The target is a DUF512 domain-containing protein from Chloroflexota.

Target sequence: MPQPRRVTLVTSVMARPVIEQFAEDIRRTERLEVQVLPIVNKFFGEEVTVAGLLCGQDVLAALEESGNLGDLVLLPRVMLDNEGVRFLDDVTVEEFKARLPVRVEFVRNAQETIDAIRSLAAPTREATAPKVTVRIQAR

Starting nanobody, numbered sequentially along the chain: QVQLVESGGGLVQAEGSLRLSCLVSGDTDNILSMGWYRQAPGKQREFVARILAFGGTEYADSVRGRFTISKDNSKKTLYLQMGSLQPEDTAVYYCRLMKREAYWGQGTQVTVSS

In silico complex, binder last:
């Protein structure tokens, strides 16, 4: 059963180069499979690359087409309204999470991303042991 | 575990109709989508139709208006009603169920003679 742990990082087209660099750092330090999934905004065209304009339906379609969601899907928090309740196309966060068969988190920055990844890859880490010294056996 | 078993394929003349079925067994909780793909000889597998978790349906342009996807949750069965069949529709048709990852059936051959 020890399948490779996989995290899916959802990004906009504009942010993709930065997210790919971050993903490579995560692959090295956390020893996980990281899938970077750039979402094309089909409603406004490919020139619209800002993450805040990505619709929930576009994200769902891309995740479905990927064929493997992994163990954790991370989305940019900026995709949601100010209250964190819904996407631009009125898909609510609750509907989105309820329909996906994997854990979903919305993240604002690199630290929240790392925190979410580490909470998945290991048991709750409330001990004083350094996280970076916990060897990930995924190969 | 999920298992998918297709049936209903066969030989049919152009302009004919077929209905494909896909019986789903196993854990059917938290399905993201169910759909049909096809692969003609020497070509890559291509999308045909799917039902999404939010209830929407999507069709490839090449089949829109001729094919209808539907499901019967009580029978755990996904259907593809294919009408106005053409020789270009000849392919092995695969049922696909997407949860955390994709599951595929073994495929059923559809052959449309001219």
């Amino acid at each position: 059963m020890p399948q490779p742990r996989r995290v899916t990082l959802v990004t906009s087209v504009m942010a993709r180069p930065v997210i790919e660099q971050f993903a490579e750092d995560i692959r090295r330090t956390e020893r996980l499979e990281v899938q970077v999934l750039p979402i094309v905004n089909k409603f406004f065209g490919e020139e619209v690359t800002v993450a805040g304009l990505l619709c929930g339906q576009d994200v769902l379609a891309a995740l479905e087409e990927s064929g493997n969601l992994g163990d954790l899907v991370l989305l940019p928090r900026v995709m949601l309204d100010n209250e964190g309740v819904r996407f631009l196309d009125d898909v609510t966060v609750e509907e989105f999470k309820a329909r996906l068969p994997v854990r979903v988190e919305f993240v604002r920055n690199a630290q929240e991303t790392i925190d979410a990844i580490r909470s998945l890859a290991a048991p709750t880490r409330e001990a004083t042991a350094p996280k970076v010294t916990v060897r990930i056996q995924a190969r | 575990q999920v298992q998918l078993v297709e049936s209903g394929g066969g030989l049919v003349q152009a302009e004919g109709s077929l209905r494909l079925s896909c019986l789903v067994s196993g854990d059917t909780d938290n399905i993201l989508s169910m759909g049909w793909y096809r692969q003609a000889p020497g070509k890559q597998r291509e999308f045909v139709a799917r039902i999404l978790a939010f209830g929407g349906t999507e069709y490839a342009d090449s089949v829109r208006g001729r094919f209808t996807i539907s499901k019967d949750n009580s029978k755990k069965t996904l259907y593809l009603q294919m009408g106005s069949l053409q020789p270009e529709d000849t392919a092995v048709y695969y049922c696909r169920l997407m949860k955390r990852e994709a599951y595929w059936g073994q495929g059923t051959q559809v052959t449309v003679s001219s």

All structures and outcomes here are computed predictions, not measurements.

Once R96K is made in CDR3, the predicted interaction with the target is about the same. Lysine, like arginine, forms a salt bridge with target Glu64 and a hydrogen bond to its backbone. Binder Tyr37 gains a hydrogen bond to Glu64 while binder Ser33 loses one. The starting design remains the incumbent.

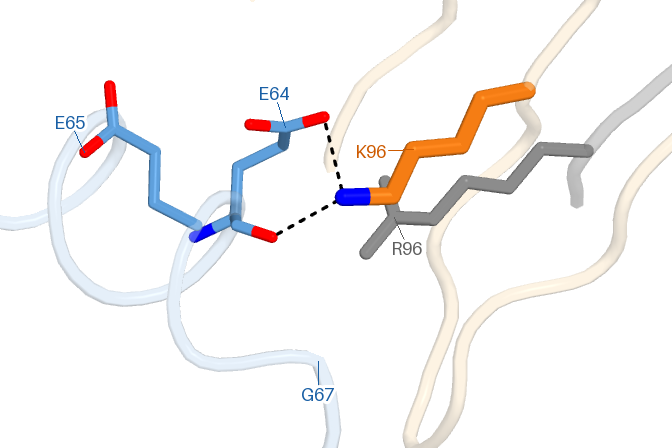
R96K beside target Glu64, Glu65 and Gly67, with the old side chain gray, the new one orange and target residues blue. Only one of the repeated predictions is pictured each time, with dashes for its possible hydrogen bonds; the description keeps to bonds found in a majority of the models.

The next candidate is G56F, in CDR2, and predicted affinity improves. Glycine makes no lasting contact, whereas phenylalanine lies against target Gln57, Leu60 and Val91, probably covering a largely hydrophobic patch that was unused. Nearby, binder Tyr37 gains a hydrogen bond to target Glu64. This candidate becomes the incumbent.

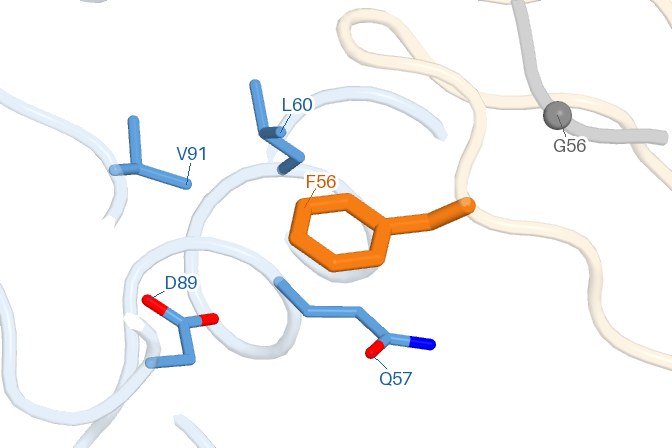
G56F with target Gln57, Leu60, Asp89 and Val91.

Carrying L32V in CDR1, the binder is predicted to bind far worse than the incumbent. Leu32 nestles among target Leu63, Glu64, Leu69 and Leu100. Valine may be too short to reach this mostly nonpolar cluster, though the candidate has no reliable pose to check. Leu32 stays.

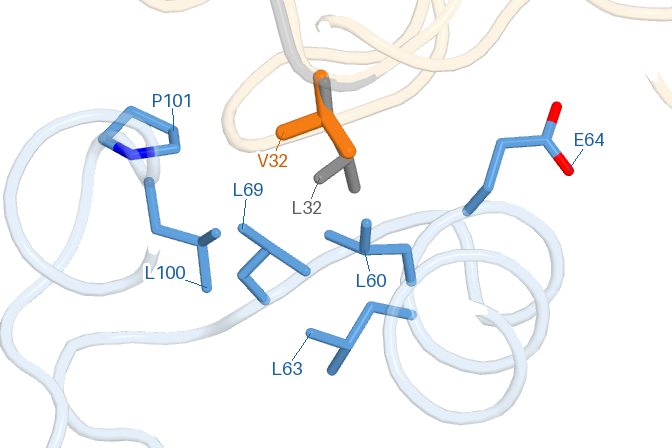
L32V overlaid on the earlier pose, with target Leu60, Leu63, Glu64, Leu69 and Leu100.

Relative to the incumbent, L32W greatly weakens the modelled association. Tryptophan is also hydrophobic, but its double ring may be too bulky for the space among the target's leucines. Again the complex cannot be modelled with confidence, and the change is dropped.

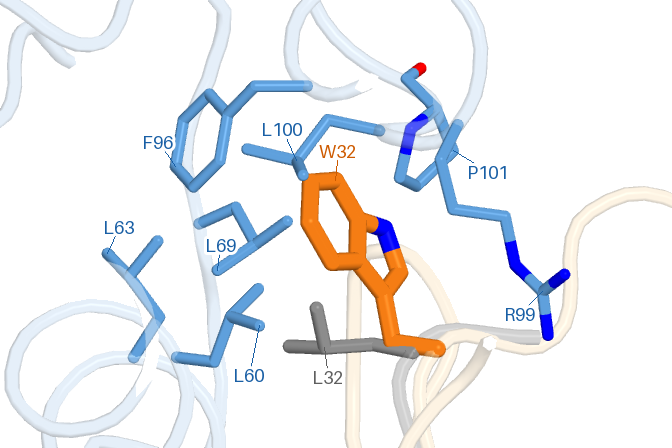
L32W overlaid on the earlier pose, with target Leu63, Leu69, Phe96 and Leu100.

L52V in CDR2 is expected to lower affinity sharply. Leu52 rests on Leu60, Ala61 and Glu64 along a target helix. The shorter valine may fail to span that surface, but no dependable pose emerges. The incumbent keeps leucine.

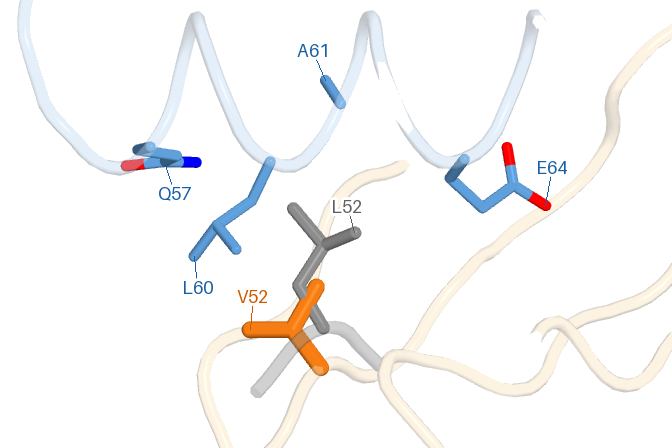
L52V overlaid on the earlier pose, with target Leu60, Ala61 and Glu64.

With N30V in CDR1, the predicted interaction is badly undermined. Asn30 touches only target Pro101, while valine also reaches target Arg99 and Leu100, so the contacts do not explain the loss. Asparagine may help shape the loop, and it is retained.

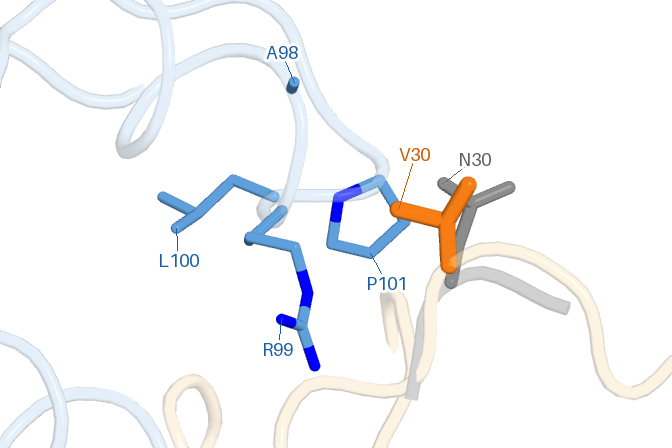
N30V with target Ala98, Arg99, Leu100 and Pro101.

R96K is tried again, now alongside Phe56, and predicted affinity improves. Lysine keeps the same salt bridge, backbone hydrogen bond and packing that arginine has with target Glu64, so the contacts offer no reason for the gain. Its earlier neutral result suggests the benefit depends on context. The incumbent now carries G56F+R96K.

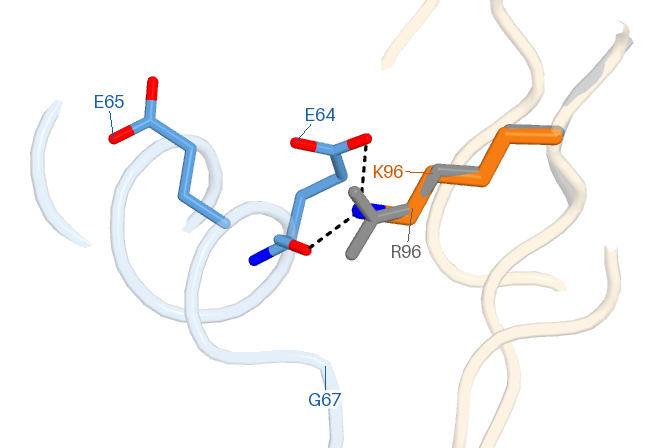
R96K with target Glu64, Glu65 and Gly67.

Carrying R100A in CDR3, the binder is predicted to bind much like the incumbent. Alanine gives up the salt bridge to target Asp71, the hydrogen bond to the backbone of target Gly70 and the contact with target Val102. The main-chain hydrogen bond with target Leu69 survives, which suggests the side chain adds little. With no gain, Arg100 stays.

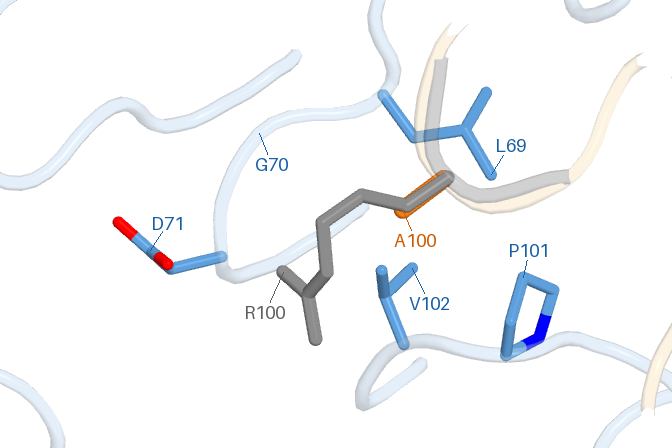
R100A with target Leu69, Gly70, Asp71 and Val102.

Compared with the incumbent, L32F leaves the modelled association essentially unaltered. Phenylalanine keeps leucine's contacts with target Leu63, Leu69 and Leu100 and adds Leu60, Glu64 and Pro101. The site seems to accept a size range between valine and tryptophan, without rewarding the extra contact. The change is not adopted.

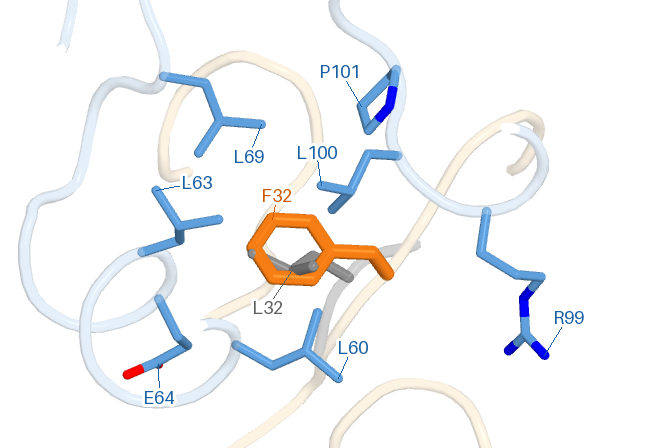
L32F with target Leu60, Leu63, Leu69, Leu100 and Pro101.

F56R is expected to lower affinity. Arginine forms a salt bridge with target Asp58 and a backbone hydrogen bond with target Gln57, but abandons target Leu60 and Val91. Binder Glu58 also loses its hydrogen bond to Gln57. The new polar links apparently cannot replace the hydrophobic cover, and Phe56 is kept.

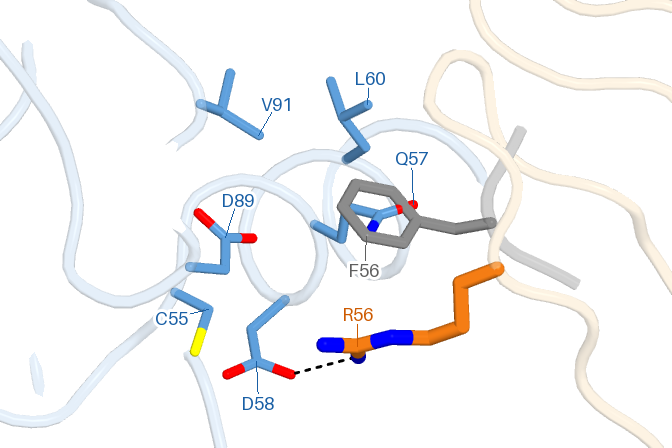
F56R with target Gln57, Asp58, Leu60 and Val91.

Once L52D is made, the predicted interaction is far weaker. Aspartate only grazes target Leu60 and loses Ala61 and Glu64. Neighbouring contacts go too: binder Phe54 leaves target Phe96, and binder Phe56 leaves Leu60. A short, negative side chain probably suits neither the nonpolar surface nor the nearby glutamate. The incumbent stands.

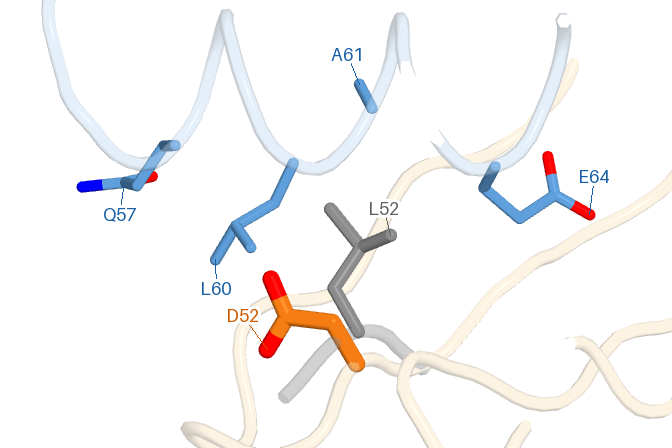
L52D with target Gln57, Leu60, Ala61 and Glu64.

The next candidate has M98K in CDR3, and predicted affinity falls steeply. Met98 lies against target Glu64 and the loop residues Gly67, Asn68 and Leu69. Lysine is similar in length, but its charge may be costly to bury there. Without a trustworthy pose this remains an inference. Methionine stays.

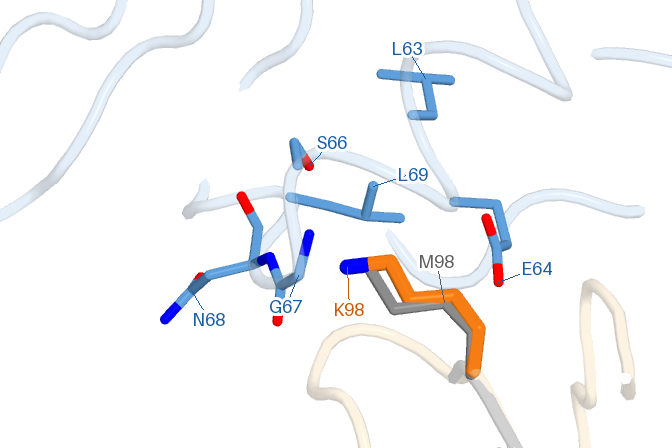
M98K overlaid on the earlier pose, with target Glu64, Gly67, Asn68 and Leu69.

Carrying L52I, the binder is predicted to bind far worse than the incumbent, and its placement is uncertain. Isoleucine matches leucine in size and hydrophobicity but branches closer to the backbone, so the fit against target Leu60, Ala61 and Glu64 probably depends on shape as well. The change is discarded.

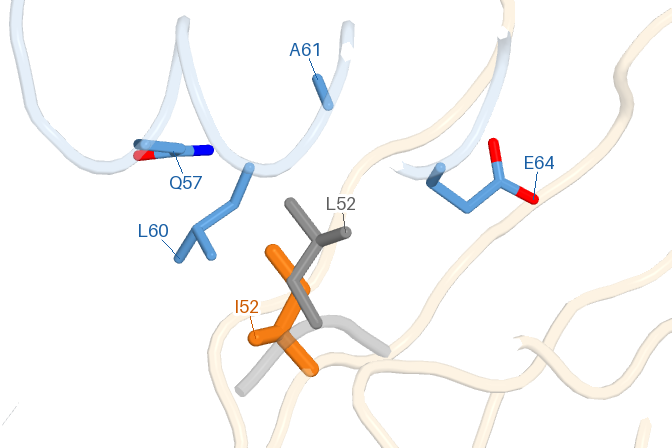
L52I overlaid on the earlier pose, with target Leu60, Ala61 and Glu64.

Relative to the incumbent, L52G severely weakens the modelled association and yields no reliable pose. Glycine removes the side chain that meets the target helix. All the replacements tried here fare poorly, consistent with a site that needs leucine's particular reach and shape. Leu52 remains.

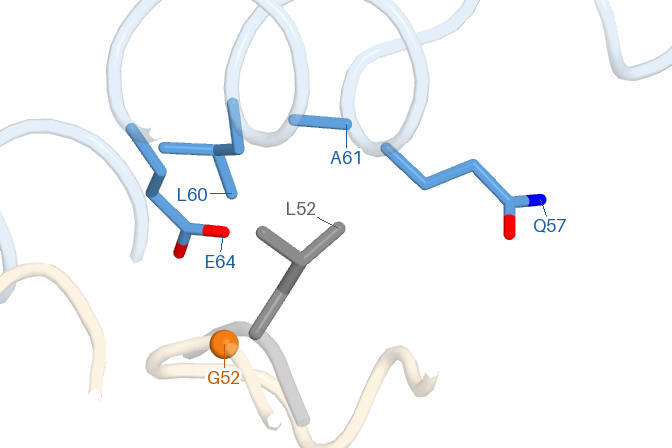
L52G with target Gln57, Leu60, Ala61 and Glu64.

A53L in CDR2 is expected to raise affinity. Alanine already touches target Leu60 and Arg99. Leucine keeps both and extends to target Leu100, plausibly filling out the hydrophobic contact, although binder Leu32 loses touch with target Leu69. This candidate becomes the incumbent.

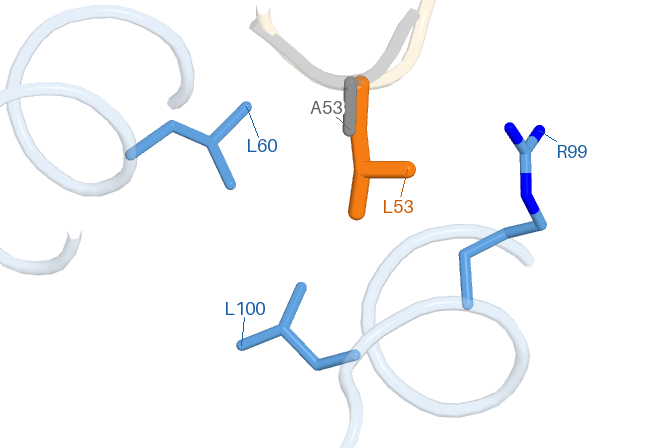
A53L with target Leu60, Arg99 and Leu100.

The best design overall carries A53L+G56F+R96K. It is predicted to bind far better than the starting nanobody, with moderate confidence in the modelled interface.

Final sequence: QVQLVESGGGLVQAEGSLRLSCLVSGDTDNILSMGWYRQAPGKQREFVARILLFGFTEYADSVRGRFTISKDNSKKTLYLQMGSLQPEDTAVYYCKLMKREAYWGQGTQVTVSS

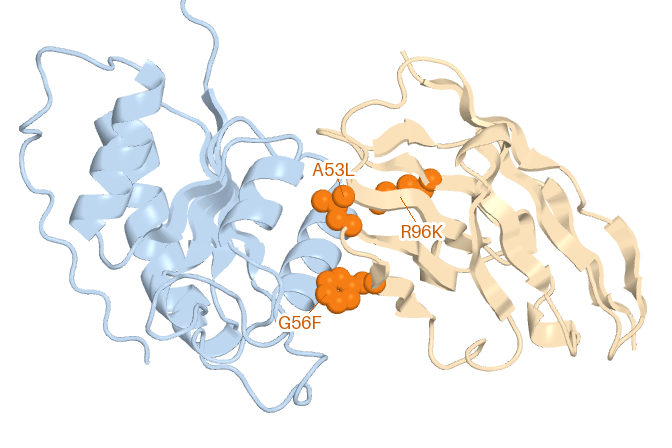
The final complex, target pale blue and binder pale orange, with side chains that differ from the start as orange spheres.

The predictions favor hydrophobic cover over the target's Leu60, Val91 and Leu100. On the binder, that means leucine specifically at 52, leucine over alanine at 53, phenylalanine at 56 and leucine or phenylalanine at 32. Binder Phe54 shares this surface but is never varied.

Target Glu64 is the polar centre of the modelled interface, held by binder Tyr37, Arg50 and Lys96, with lysine preferred to arginine once Phe56 is present. CDR3 follows the target's Gly67 to Asp71 loop through Met98 and main-chain hydrogen bonds from Arg100 and Ala102, and the Arg100 side chain appears dispensable.

The predictions disfavor aspartate at 52, arginine at 56 and lysine at 98, each of which puts a charge in place of nonpolar packing. They also argue against valine or tryptophan at 32, a smaller or differently branched residue at 52, and valine in place of Asn30.